Recognition of a DUF6922 domain-containing protein by a nanobody

A phenylalanine projects from a helix of the target, a DUF6922 domain-containing protein, and meets aromatic side chains from the CDR1 and CDR3 loops of a nanobody. Every structure and binding effect described here is computed, not measured.

Target sequence: MDKAVKISSVFPKHLFWDVKLEQLDADRDQDLIIPRALFMTSEISFQEDIEKLERIYSSAAIINTLKNTKERISNRVCEMVADRYHIPVFHRYSHR

Starting nanobody: EVQLLESGGGEVQPGGSLRLSCAASGFTFSKSWMSWYRQAPGKQREWVSTINPGGDTFYAESVKGRFTISRDNAKNTLYLQMSSLRAEDTAVYYCAAFEYDDDTGDQYFYWGQGTLVTVKP

Co-folded model of the target and the binder:
Amino acid sequence: MDKAVKISSVFPKHLFWDVKLEQLDADRDQDLIIPRALFMTSEISFQEDIEKLERIYSSAAIINTLKNTKERISNRVCEMVADRYHIPVFHRYSHR
Amino acid sequence: EVQLLESGGGEVQPGGSLRLSCAASGFTFSKSWMSWYRQAPGKQREWVSTINPGGDTFYAESVKGRFTISRDNAKNTLYLQMSSLRAEDTAVYYCAAFEYDDDTGDQYFYWGQGTLVTVKP
Repeated sequence: MDKAVKISSVFPKHLFWDVKLEQLDADRDQDLIIPRALFMTSEISFQEDIEKLERIYSSAAIINTLKNTKERISNRVCEMVADRYHIPVFHRYSHR
Repeated sequence: EVQLLESGGGEVQPGGSLRLSCAASGFTFSKSWMSWYRQAPGKQREWVSTINPGGDTFYAESVKGRFTISRDNAKNTLYLQMSSLRAEDTAVYYCAAFEYDDDTGDQYFYWGQGTLVTVKP
């Protein structure tokens, strides 16, 4: 394994306030990285933010992680992801 | 109605200092992620600095050591102290607020109108 994704070179530190960003690993920490990368996304920035993830992760990994995460990810973000990937809308807060 | 009103921009010589302020209303300021962004002519808006609800501060590498973000929750005001200013710091500076409702899963992102900082050559 001579190619490693350095998460700190892709994502800004303010999304990872409670961990050491330079110590994150793309494979080990997928369940944190994917929702955090989109935590503060907006309709204006969404394309740029999700493209950063797509350089590292498949759409299947992104979708499955977001559907099962306990991290904060808004219903609006889930809608944007579903629209981008042409899948049925899903939400983290189904009782809303 | 949410409002973010920036002030404190202006012209300054290289090496000079400015302090930007952002007066906030219409949301729970103390629970928000407050940020500064900037946009130079012909460039995309770029992140400058963030202060989270817990008071942790984060900076882009290009401004680290020169800029200081702070907040005063009693006055609902965000600040950016800029020192050692350079020509490349010339930009419109925007205040931004981010909220996440843990009960509903709703997110809210608000932008100010911007304040111009010009560092003369």

Numbering is sequential along each chain and follows no antibody scheme, which makes the target's phenylalanine Phe39. Each mutant is compared with the reference, the best design so far.

Y100R replaces the CDR3 tyrosine, which lies against the target's Phe39, Arg72, Ile73, Ser74 and Tyr93 and hydrogen-bonds to Tyr93 and the Ile73 backbone. With arginine in place, the nanobody is predicted to bind far more loosely. No reliable complex emerges, perhaps because a flexible cation replaces a flat ring beside the positive Arg72.

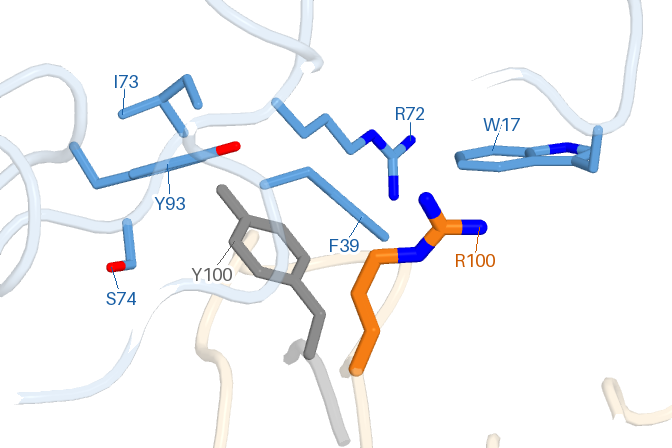
Y100R, with the old side chain gray, the new one orange, and target residues including Phe39, Arg72 and Tyr93 blue. These views use one predicted model apiece and draw its polar contacts as dashes; the text goes by what most predictions agree on, which may be fewer bonds.

N52D alters a CDR2 asparagine that only grazes the target's Trp17. Here the mutation lowers predicted binding. The binding geometry becomes uncertain; the cost of stripping water from a charge near the indole ring is one possible cause.

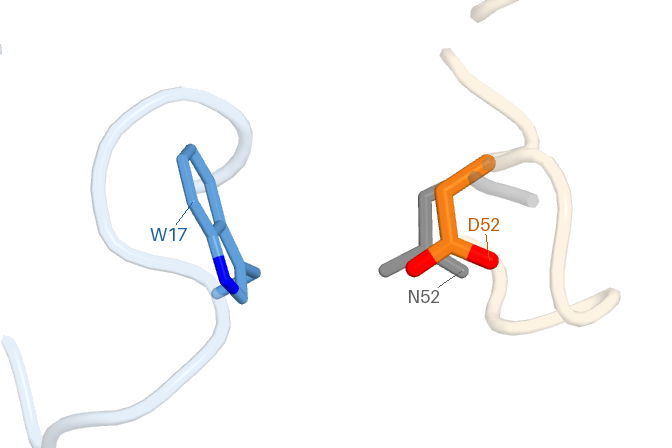
N52D beside the target's Trp17.

Y100Q puts a neutral amide in place of the ring that meets target Phe39 and Arg72. Against the reference, it is predicted to make a far poorer binder. Its contacts cannot be assigned, but the result suggests that charge alone does not explain the arginine result.

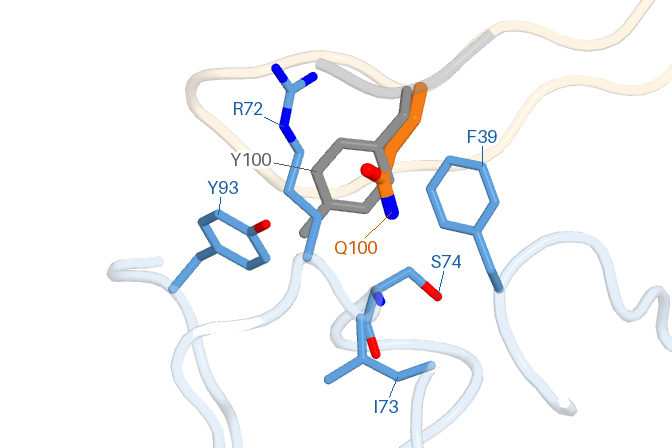
Y100Q with target Phe39, Arg72, Ile73, Ser74 and Tyr93.

N52I gives a hydrophobic side chain to the position at the edge of target Trp17. The prediction is little change in affinity. Isoleucine settles against the indole, apparently without net benefit, and Asn52 stays.

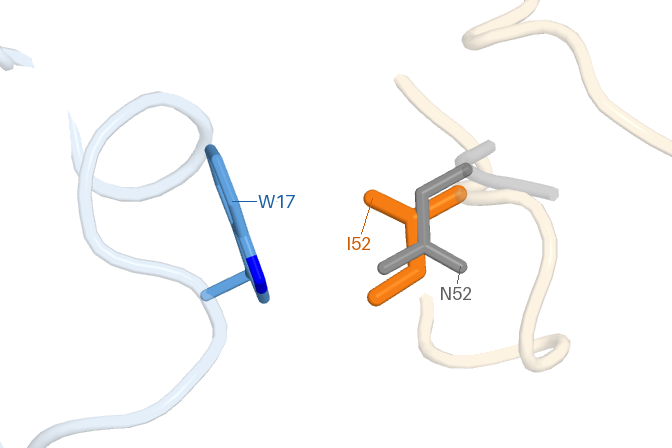
N52I next to the target's Trp17.

Y100N substitutes a short amide for the tyrosine spanning target Phe39 and the Arg72 loop. According to the model, it decreases binding. The nanobody has no dependable placement, probably again for want of the ring, though it is unclear why the loss is milder than with glutamine.

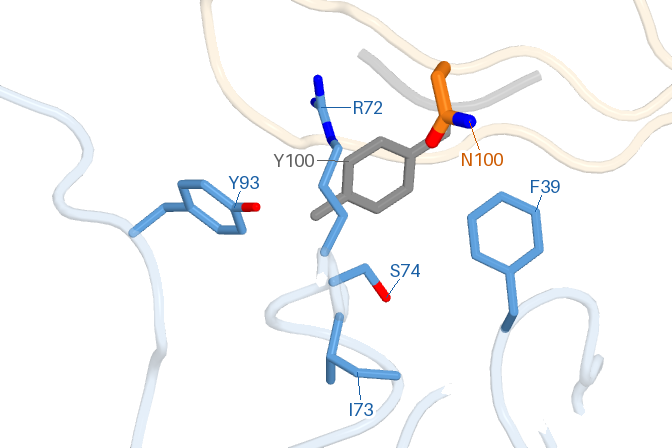
Y100N among target Phe39, Arg72, Ile73, Ser74 and Tyr93.

Q107Y replaces a CDR3 glutamine that hydrogen-bonds to the target's Thr41 backbone and Ser74. Introducing tyrosine lowers the computed affinity. No trustworthy arrangement results, and a rigid ring may be unable to bridge those polar groups.

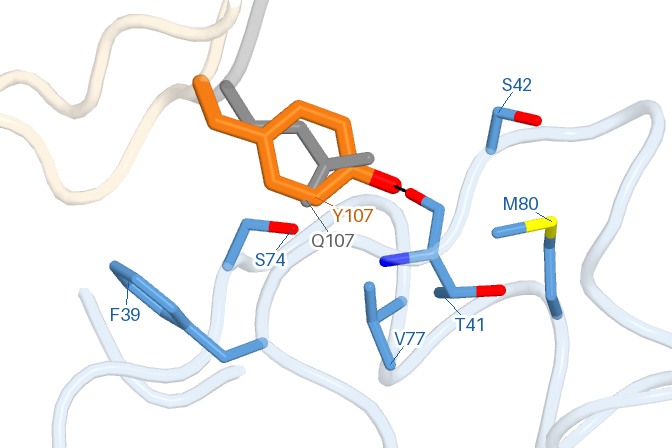
Q107Y with target residues including Thr41, Ser42 and Ser74.

D103M changes a CDR3 aspartate that brushes target Tyr93. Once methionine is in place, the nanobody is expected to bind as before. The contact remains marginal, so the greasier side chain probably has little to bury itself against.

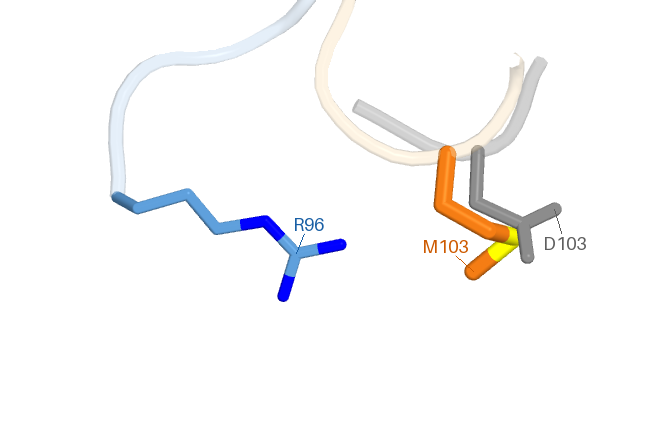
D103M with the target's Arg96.

D103Q exchanges the same aspartate, at the fringe of target Tyr93, for a neutral amide. Here predicted binding holds steady. Glutamine also just skims the ring, suggesting a largely solvent-exposed position. The starting design remains the reference.

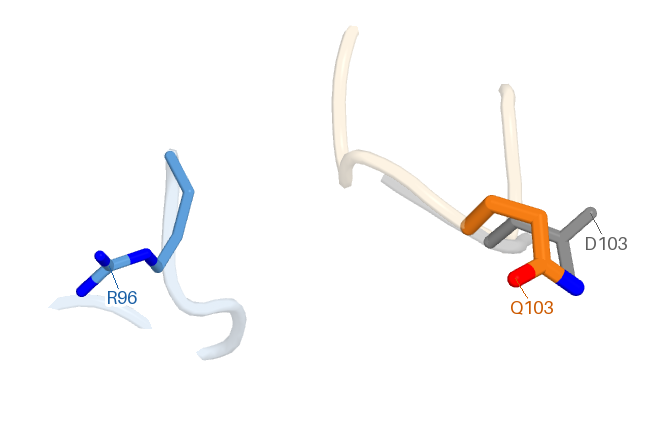
D103Q with the target's Arg96.

G105F adds a ring to a CDR3 glycine whose backbone hydrogen-bonds to that of target Asn75. Against the reference, the mutant is predicted to be a better binder. The backbone bond survives and Phe105 rests on target Arg92 and Tyr93, while the nanobody's Tyr100 loses its packing and hydrogen bond with Tyr93. The newly covered surface seems to outweigh that loss, and this mutant becomes the reference.

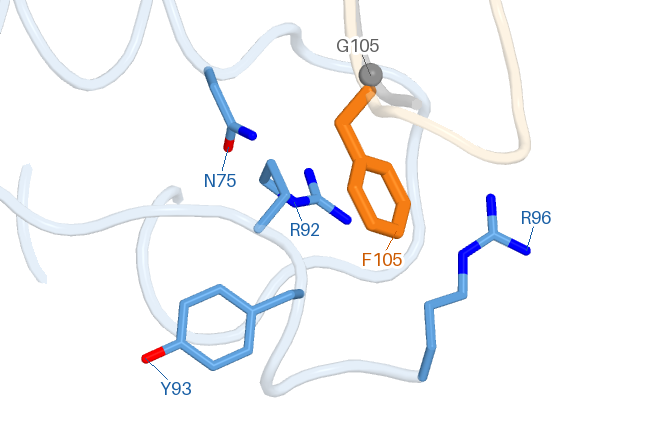
G105F with target Asn75, Arg92, Tyr93 and Arg96.

Y100F removes the hydroxyl from the tyrosine, which now hydrogen-bonds only to the target's Ile73 backbone. The calculation points to essentially unchanged affinity. The bond disappears, but the ring still contacts Phe39, Arg72, Ile73 and Ser74, implying that aromatic packing is the main contribution. Tyr100 is retained.

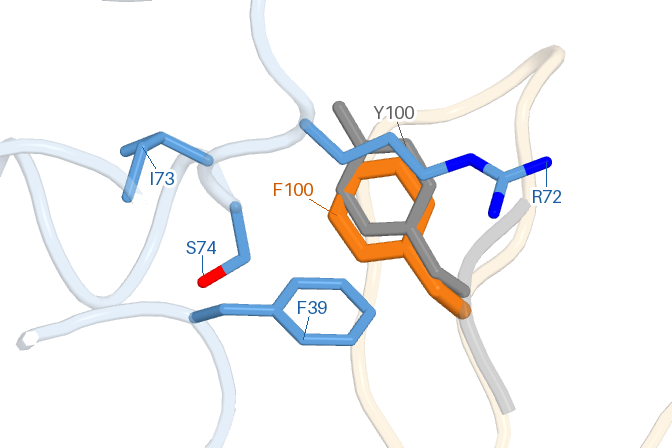
Y100F against target Phe39, Arg72, Ile73 and Ser74.

F105I trades the ring on target Arg92 and Tyr93 for a branched aliphatic group. In the model, binding is about the same. Isoleucine preserves those contacts and the backbone bond, and also touches target Ser74, Asn75 and Ser94. Hydrophobic bulk of either shape appears to serve, and Phe105 stays.

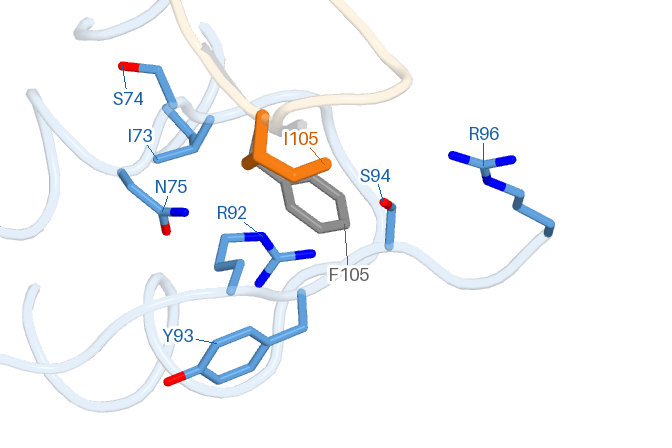
F105I with target residues including Asn75, Arg92, Tyr93 and Ser94.

T50N alters a CDR2 threonine lying against the target's helical His14. Introducing asparagine raises predicted affinity, and the mutation joins G105F in the reference. Asn50 meets the same histidine with no new hydrogen bond, so the contacts do not explain the gain.

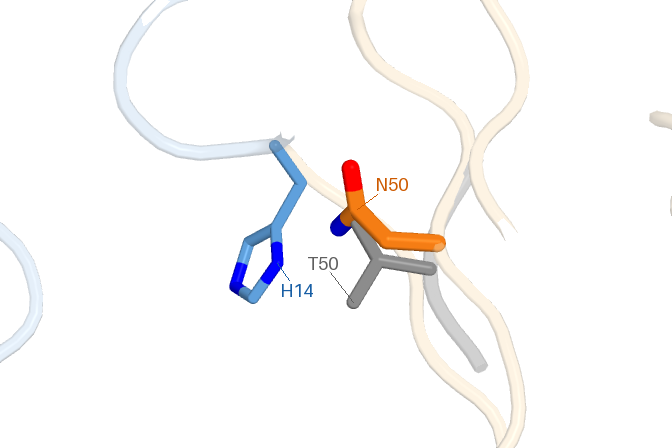
T50N beside the target's His14.

F109I replaces a CDR3 phenylalanine that, in the current reference, covers target Met40, Thr41 and Ser42. With this change, the nanobody is predicted to bind more loosely. Isoleucine makes no lasting contact with the target, presumably because it lacks the ring's reach.

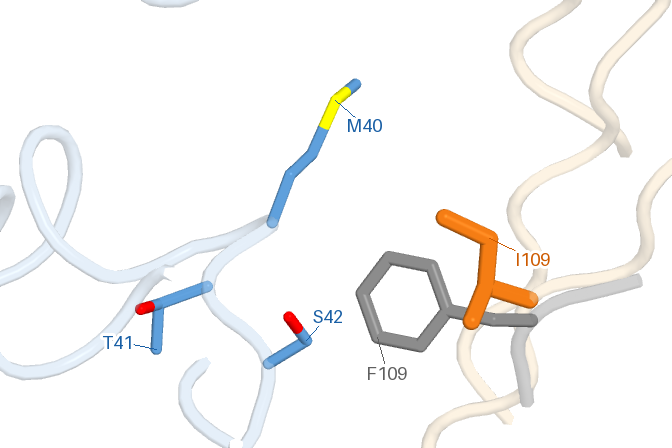
F109I with target Met40, Thr41 and Ser42.

Y100F is now tried alongside Asn50, with the tyrosine still bonded to the target's Ile73 backbone. Here the mutation keeps computed binding steady and is not carried forward. Ring packing persists without that bond, and a new hydrogen bond from the nanobody's Thr104 backbone to target Asn75 may compensate.

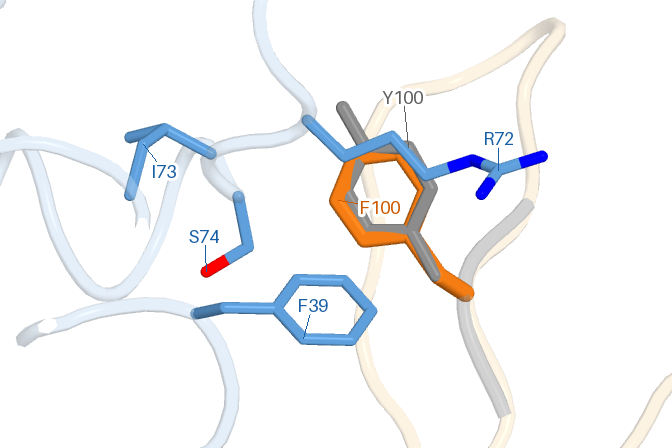
Y100F with target Phe39, Arg72, Ile73 and Ser74.

W33M replaces the CDR1 tryptophan that spans target Trp17, Phe39 and Met40. Relative to the reference, the mutant is predicted to be a far poorer binder. Methionine reaches only Trp17, and the nanobody's Phe109 loses contact with target Thr41 and Ser42. The broad indole probably both joins these hydrophobic patches and helps seat CDR3.

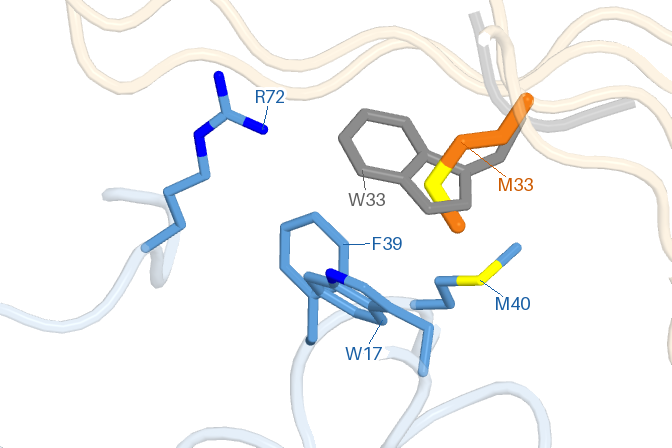
W33M with target Trp17, Phe39, Met40 and Arg72.

F109H puts a polar ring where phenylalanine lies over target Met40, Thr41 and Ser42. The prediction is a gain in affinity. Histidine keeps touching Met40 and Ser42 and hydrogen-bonds to the Thr41 backbone, so it seems to suit a loop offering both nonpolar surface and a free peptide group. The mutation enters the reference.

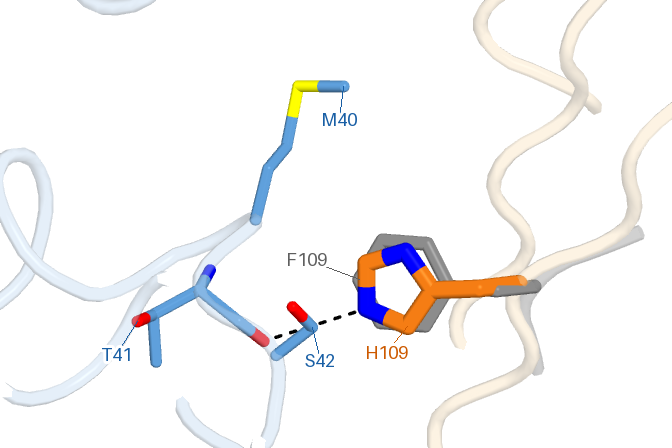
F109H against target Met40, Thr41 and Ser42.

Q107E converts the amide bridging the target's Thr41 backbone and Ser74 into a carboxylate. According to the model, it decreases binding. Glutamate keeps the Ser74 interactions but loses the Thr41 bond, plausibly because it cannot donate a hydrogen to a backbone carbonyl.

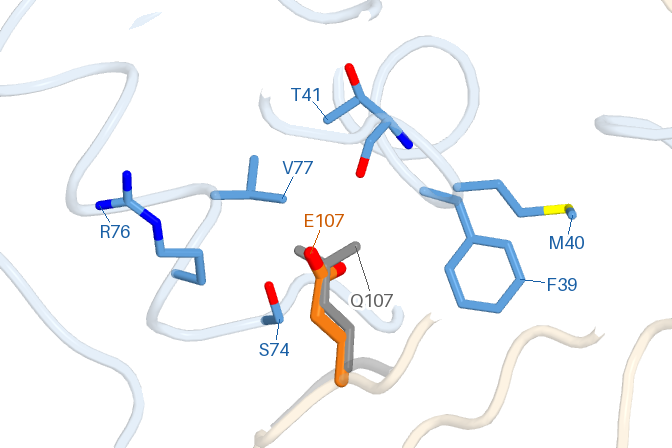
Q107E with target residues including Thr41, Ser74 and Arg76.

Y100F, made with His109 present, again removes the hydroxyl that meets the target's Ile73 backbone. Introducing it leaves predicted affinity about where it was. The ring holds its contacts and the bond between nanobody Thr104 and target Asn75 reappears, again suggesting a dispensable hydroxyl. The reference keeps tyrosine.

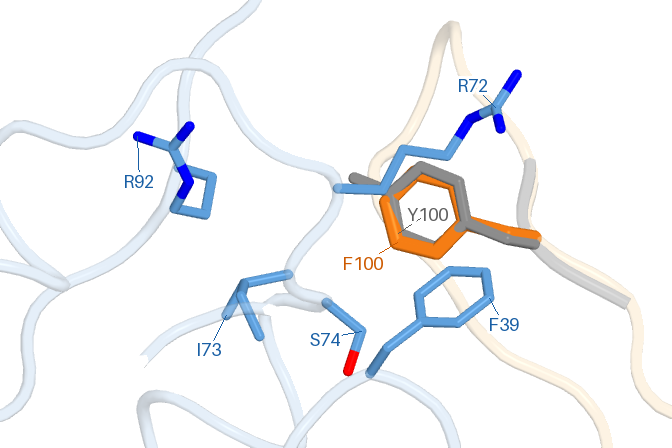
Y100F beside target Phe39, Arg72, Ile73 and Ser74.

The best design overall carries T50N, G105F and F109H. It is predicted to bind far better than the starting nanobody, with a confidently modelled interface.

Final nanobody: EVQLLESGGGEVQPGGSLRLSCAASGFTFSKSWMSWYRQAPGKQREWVSNINPGGDTFYAESVKGRFTISRDNAKNTLYLQMSSLRAEDTAVYYCAAFEYDDDTFDQYHYWGQGTLVTVKP

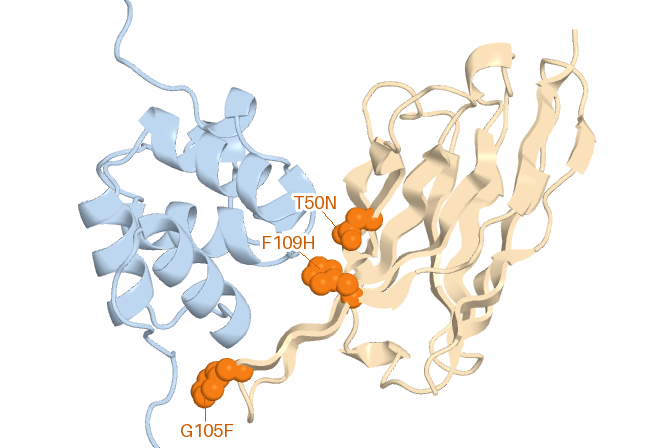
The whole final complex, with the target pale blue, the nanobody pale orange, and the side chains changed by T50N, G105F and F109H as orange spheres.

The predictions favor a binder that surrounds the target's Phe39 with aromatic rings, notably tryptophan at 33 and tyrosine or phenylalanine at 100. Along the target's Thr41 backbone they favor well-placed hydrogen-bonding side chains, glutamine at 107 and histidine at 109. Binder position 105 benefits from hydrophobic bulk against target Arg92 and Tyr93, and asparagine is preferred to threonine at 50, beside target His14. The nanobody's Trp47, Phe58 and Phe98 also line the interface, and its Asp102 forms a salt bridge with target Arg72, but their contributions are untested. Position 103 tolerates both replacements tried, and 52 accepts isoleucine. The predictions argue against giving up the rings at 33, 100 or 109, placing an acid at 52 or 107, or putting a bulky tyrosine at 107.